The target is an LTXXQ domain protein from Pseudomonas, or possibly one domain of it. Its site is mostly helical and mixes positively charged side chains with methionines, leucines and aromatic rings.

Target sequence: MRKILTAALLTLTLPTLAMAMPENGMRHGGEHAGGHHSRMLEHLDLSKEQHREIRKLMGEQMKSRHEITQRYLEKLPAAERKAMQDELKAARDKQHSAIRALLKPEQQKAFDEQLKKMQERHAERKAFKAWQAEQASKAE

The starting design, a 75-residue minibinder: GLELSEENVSPEELMELAEERFEKGLIDAEEYEDLKEDLGYFAGDMEYLKDVLNMLRHPKEWKKFRKEKKKKKKQ

Predicted complex (target, then binder):
Amino acid sequence: MRKILTAALLTLTLPTLAMAMPENGMRHGGEHAGGHHSRMLEHLDLSKEQHREIRKLMGEQMKSRHEITQRYLEKLPAAERKAMQDELKAARDKQHSAIRALLKPEQQKAFDEQLKKMQERHAERKAFKAWQAEQASKAE
Amino acid sequence: GLELSEENVSPEELMELAEERFEKGLIDAEEYEDLKEDLGYFAGDMEYLKDVLNMLRHPKEWKKFRKEKKKKKKQ
């Protein structure tokens, strides 16, 4: 079960990464959990406790990496940060359209349905936040 | 330990939290696989990342919300 789920994560991450960084997407399947350290650790016969503690350290490193990056990005004026986000979204959409243009009609249909499902799931998680606020109001 | 906040959350941190929730039975395999796909596509969308963090922090409420939405759409 776990090996199947891990392989599915790698597969989904590689073909669907929208940031136009295919080398990262293709190589980063294992790096979502500190991938280069994962390769180093595969041969060490770690105990369950060691695995748990190392995973925790990897998570802390990923959080530190994210926080450091955000701290430097926050030095940009707010308008430029928004412009950057807009450009990233536009680049993702452009790549999505370019990929779609390579597909046959049956493949395009499946591709569109997959994106629609992803967008519906996104909207559902957003609606959940509104539902939580409604539930808290009723309990008061 | 590891402290997750809405303003600093990353896709990698969310995948770790999602895996933990899955291992504890708090989200099922279908939800876990969906998150992996969606986090790949929406990785640059901070509002999306915050919404996922909120869902992973409240998995029992999430299940209740999903059940209520399914009942309303089934009619």

All structures and binding effects described here are computed, and however plausible they seem, none has been measured.

The binder's opening loop and first helix lie near target Met62, Lys63 and His66. Its second helix sets Tyr41 against target Arg92, Leu115 and Met118, and offers acidic side chains to Arg121 and Arg125. Its third and fourth helices follow the target from His122 to Gln132. Each mutant is made from the running best, initially this design, and every substitution is in the binder.

The first mutant combines E3P, Y41H and F65D, and is expected to hurt binding. The pose shifts, and binder His41 keeps target Met118 but loses Arg92 and Leu115. In the fourth helix, Asp65 still meets target Phe128 and Trp131 but gives up Glu124 and Ala127. Lost aromatic packing is a likely cost, though it cannot be separated from the effect of the loop proline.

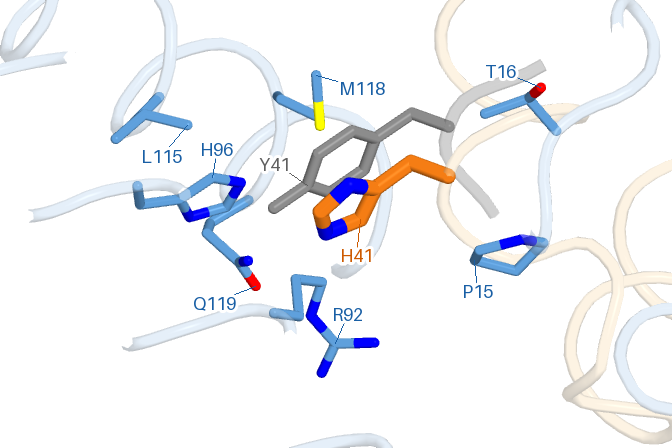
Y41H near target Arg92, His96, Leu115 and Met118, with the old side chain gray, the new one orange and target residues blue. Dashes in these pictures mark polar contacts in a single prediction; the text goes by what most predictions agree on, which may be fewer bonds.

E61D is predicted to be harmless. The shorter acid in the fourth helix stays against target Phe128 and trades a hydrogen bond to Gln132 for contact with Trp131 as the binder resettles. These changes may offset each other, and the starting design remains the running best.

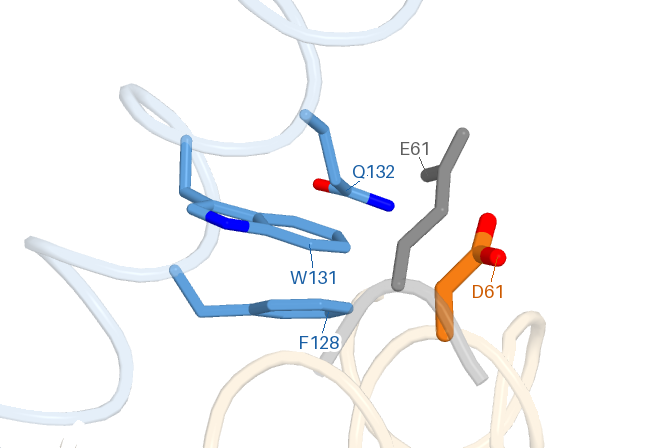
E61D beside target Phe128, Trp131 and Gln132.

For R66H, in the same helix, little change is expected. Histidine still rests against target Glu124 in a shifted pose, but the salt bridge is gone. That ion pair seems dispensable, unless new contacts with target His66 and Gln70 compensate. The substitution is not kept.

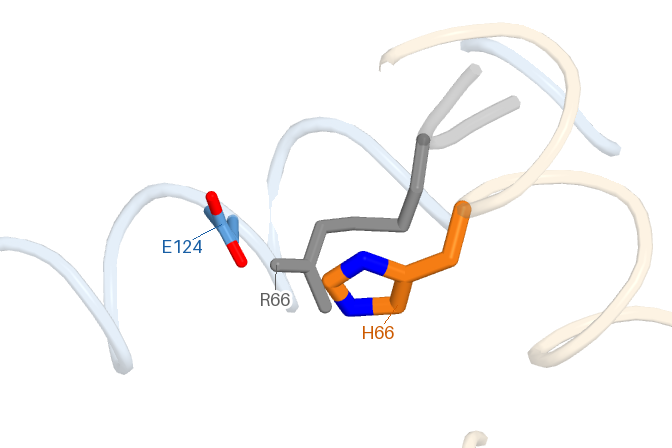
R66H beside target Glu124.

Together, E3K, L35G and D38Q are predicted to be harmful, and are dropped. Binder Asp38 pairs with target Arg121 and Arg125, whereas neutral glutamine offers only a hydrogen bond to Arg125 and packing against Met118 and Arg121. Positions 3 and 35 lose marginal contacts. Removing the charge may matter, but glycine could also loosen the second helix.

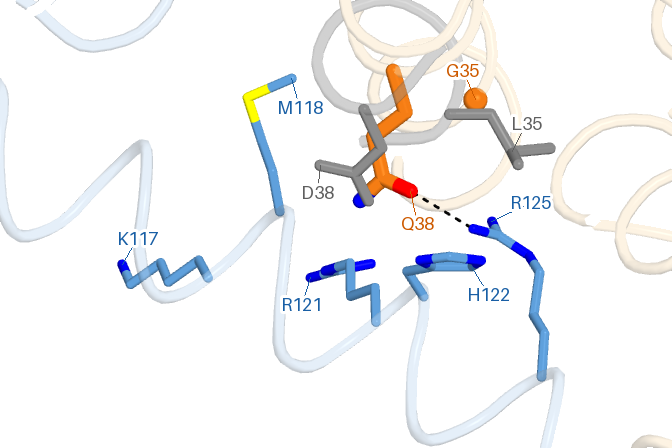
D38Q and L35G near target Met118, Arg121 and Arg125.

The mutant with E19Q, E23D and D45F is expected to hurt badly, and is discarded. Beforehand, binder Glu19 only grazes target Arg55, Glu23 has no lasting partner, and the loop residue Asp45 grazes target Lys89 and His122. Afterward the binder cannot be placed reliably, so contacts cannot tell us which substitution is responsible.

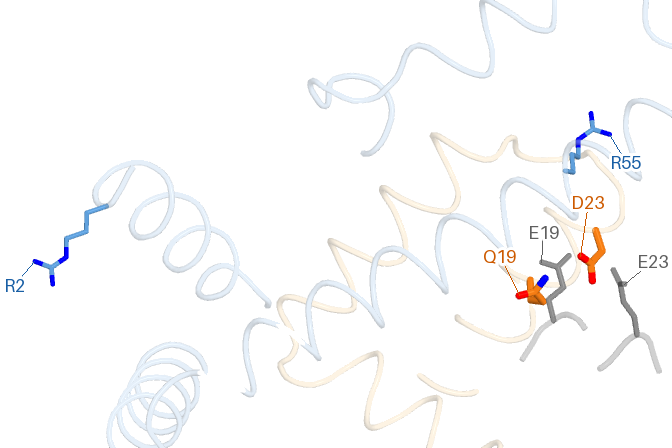
E19Q and E23D with target Arg2 and Arg55.

E12H, D34Y and H58Y are predicted to be neutral as a group. Binder positions 12, 34 and 58 still lie against target Met62, Arg121 and Phe128, respectively, although position 34 loses its salt bridge to Arg121 and position 58 its hydrogen bond to Gln132. The retained packing may suffice. The running best is unchanged.

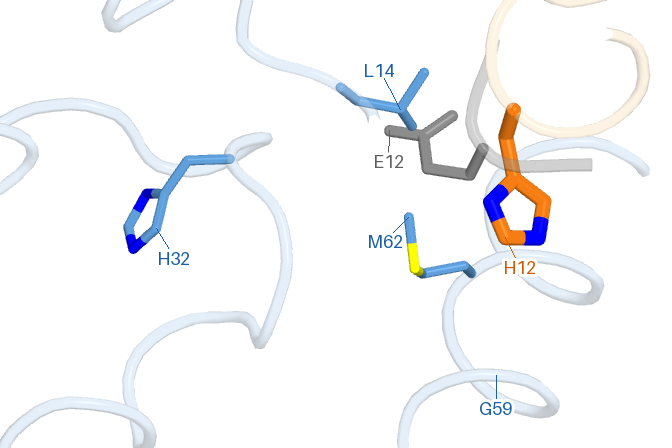
E12H near target Gly59 and Met62.

The combination of E13L, L35V and M46E is expected to help. In the first helix, Glu13 only brushes target Met62 and Lys63, while Leu13 settles against both and against His66. Leucine plausibly suits a surface made of methionine, a lysine's carbon chain and a histidine ring. Binder Glu46 forms a hydrogen bond to target Gln85 where methionine has no stable contact, and position 35 stays peripheral. The pose also moves, and binder Glu23 pairs with target Arg55. No one substitution can take the credit, and all three enter the running best.

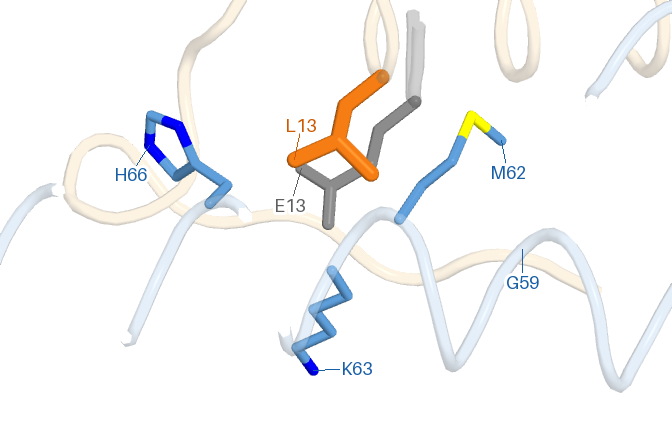
E13L near target Gly59, Met62, Lys63 and His66.

E3V is expected to make no real difference, and is not kept. Either side chain only skims target Lys63, suggesting that this loop position contributes little. Elsewhere, binder Phe42 gains contact with target His122, while salt bridges to target Arg55 and Glu124 disappear.

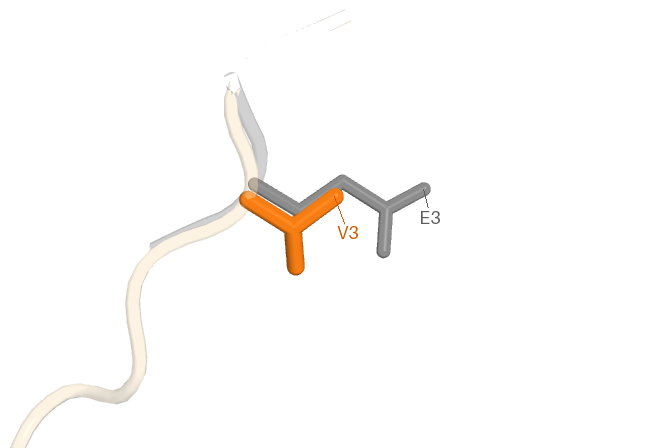
E3V, with no target residue close enough to be drawn.

With V35I, the prediction is again neutral. Isoleucine, like valine and the original leucine, hardly reaches target Arg125, so its extra carbon probably has little to engage. Val35 stays.

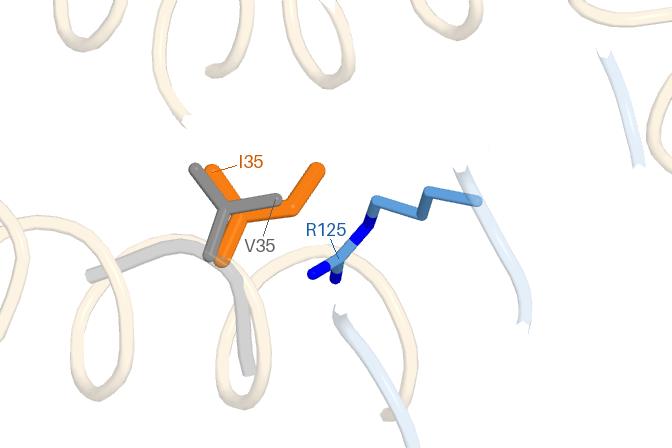
V35I beside target Arg125.

A mutant carrying E20W, E33W and Y41F is predicted to be harmful. Binder Trp20 lies against target Arg52 and Arg55, where glutamate makes only a glancing contact with Arg55, and Trp33 scarcely meets the target. Phe41 retains the tyrosine's contacts with target His96, Leu115 and Met118, but packing against Arg92 gives way to a backbone hydrogen bond. The cost could lie in the missing hydroxyl or in replacing acids with bulky rings near a basic target. None is carried forward.

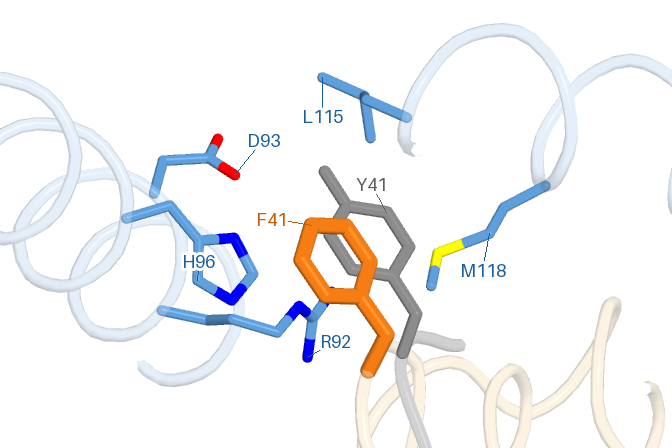
Y41F among target Arg92, His96, Leu115 and Met118.

Y41L on its own is expected to hurt. Leucine keeps target His96 and Met118 and makes a backbone hydrogen bond to Arg92, but no longer packs against Arg92 or Leu115. Nearby, binder Glu37 and Asp38 also lose packing. Hydrophobicity alone seems insufficient in a pocket that tyrosine can span. The histidine and phenylalanine mutants fit this reading, though both carry other changes. Tyr41 stays.

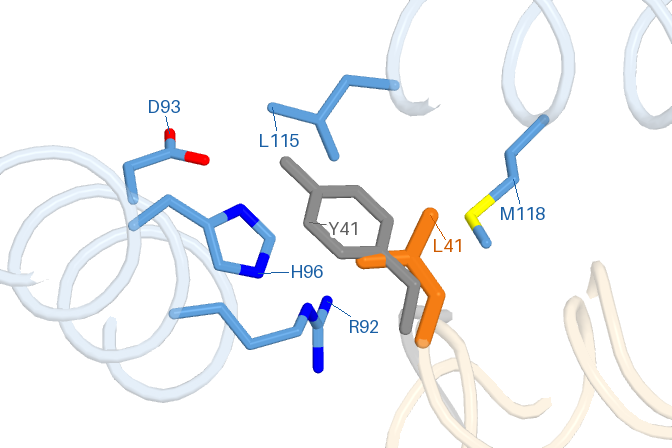
Y41L among target Arg92, His96, Leu115 and Met118.

D34N is predicted to be harmless, but is not adopted. The amide stays against target Arg121 and replaces the salt bridge with a hydrogen bond, while binder Glu6 gains an ion pair with target Lys129. As the mutant containing D34Y also suggests, charge seems optional here, perhaps because binder Glu37 and Asp38 already pair with that arginine.

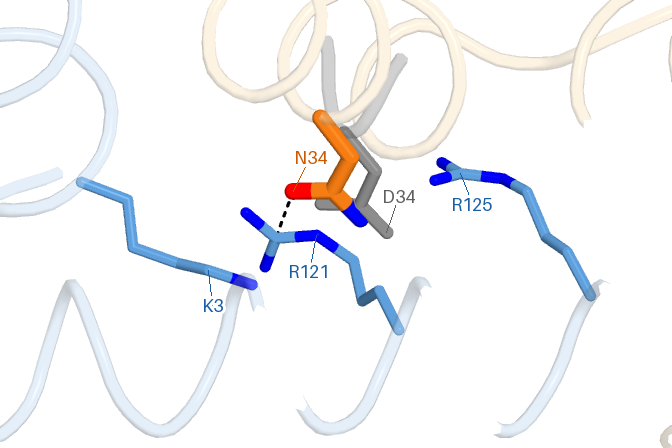
D34N near target Arg121 and Arg125.

Y48V, in the third helix, is predicted to be helpful and joins the running best. Valine keeps the contact with target His122 but gives up tyrosine's hydrogen bond to Arg125, and binder Asp51 now also rests against His122. A smaller side chain may let the helices fit together better, outweighing the lost bond.

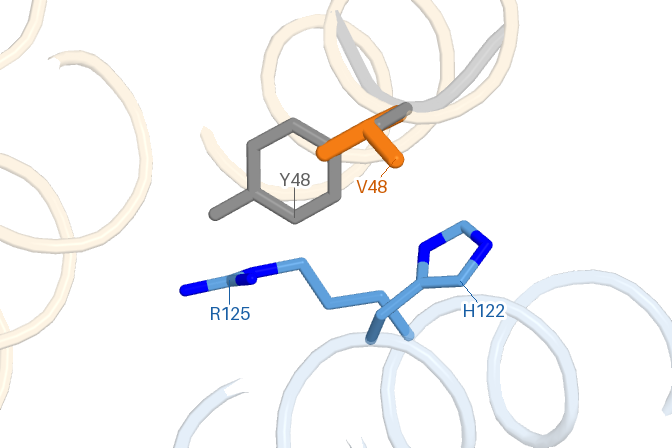
Y48V beside target His122 and Arg125.

From G40V, D51N and K69R together, no net change is expected. Binder Asn51 loses the aspartate's salt bridge to target Lys129 and its packing against His122. Arg69 preserves the ion pair with target Glu124 and adds packing, while Val40 finds no steady partner. Gains and losses may cancel, and the running best stands.

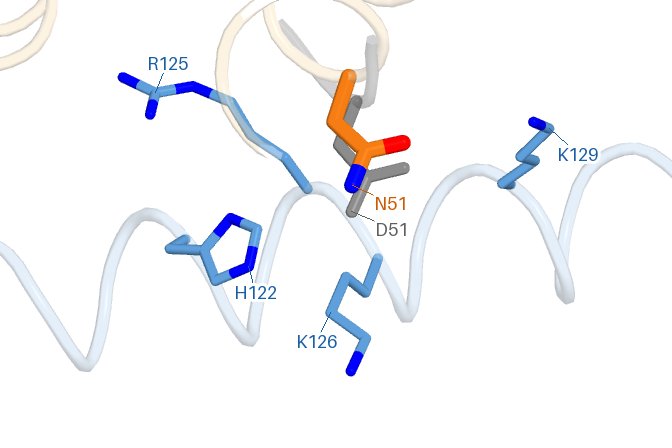
D51N near target His122, Arg125, Lys126 and Lys129.

N8E, in the opening loop, is expected to help. Asparagine makes a backbone hydrogen bond to target His66, whereas glutamate lies along target Lys63 and forms a salt bridge with it. Matching the lysine's positive charge is the likely benefit, and Glu8 is carried forward.

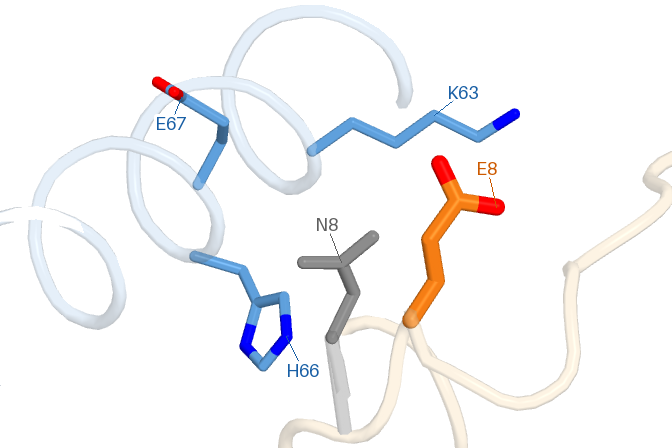
N8E near target Lys63, His66 and Glu67.

At the neighboring position, V9A is predicted to be helpful and is kept. Both valine and alanine only brush target His66, so the contacts do not explain the gain.

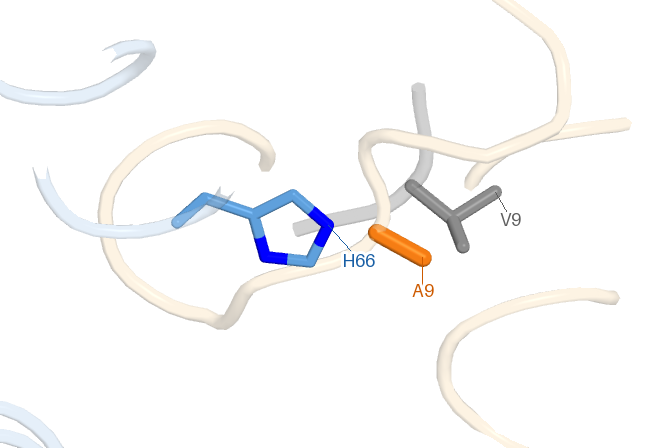
V9A beside target His66.

The overall best design carries N8E, V9A, E13L, L35V, M46E and Y48V. It is predicted to bind far better than the start, with a confidently modelled interface.

Its sequence: GLELSEEEASPELLMELAEERFEKGLIDAEEYEDVKEDLGYFAGDEEVLKDVLNMLRHPKEWKKFRKEKKKKKKQ

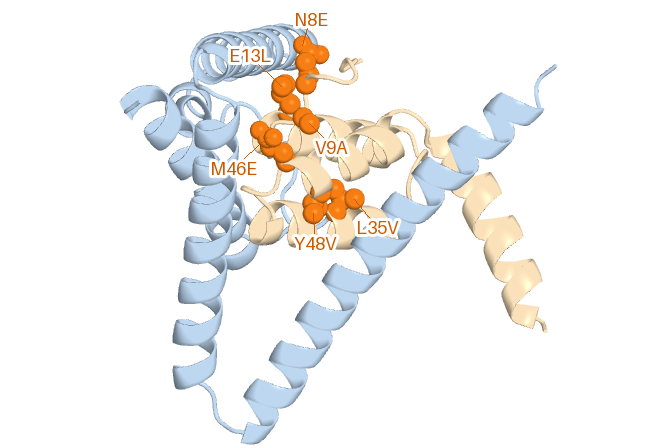
The whole final complex, with the target pale blue, the binder pale orange and side chains that differ from the start as orange spheres.

Against this target, the predictions favor nonpolar packing bordered by acidic side chains. Binder position 41 is best left as tyrosine, spanning target Arg92, His96, Leu115 and Met118. Binder Trp62 and Phe65 cover the region around target Phe128, though neither is tested alone. A compact valine at 48 suits target His122, and alanine is preferred to valine at 9. Leu13 against target Met62, Lys63 and His66, and Glu46 beside target Gln85, are favored as part of a group with Val35.

The modelled interface also pairs binder Glu8 with target Lys63, first-helix glutamates with target Arg55, and binder Glu37 and Asp38 with the target's Arg121 and Arg125 patch. Binder positions 34, 61 and 66 tolerate the single substitutions tried. The predictions argue against replacing Tyr41 and, less certainly because the changes come in groups, against aspartate at 65, glycine at 35 with a neutral residue at 38, tryptophans at 20 and 33, and especially the combination of E19Q, E23D and D45F.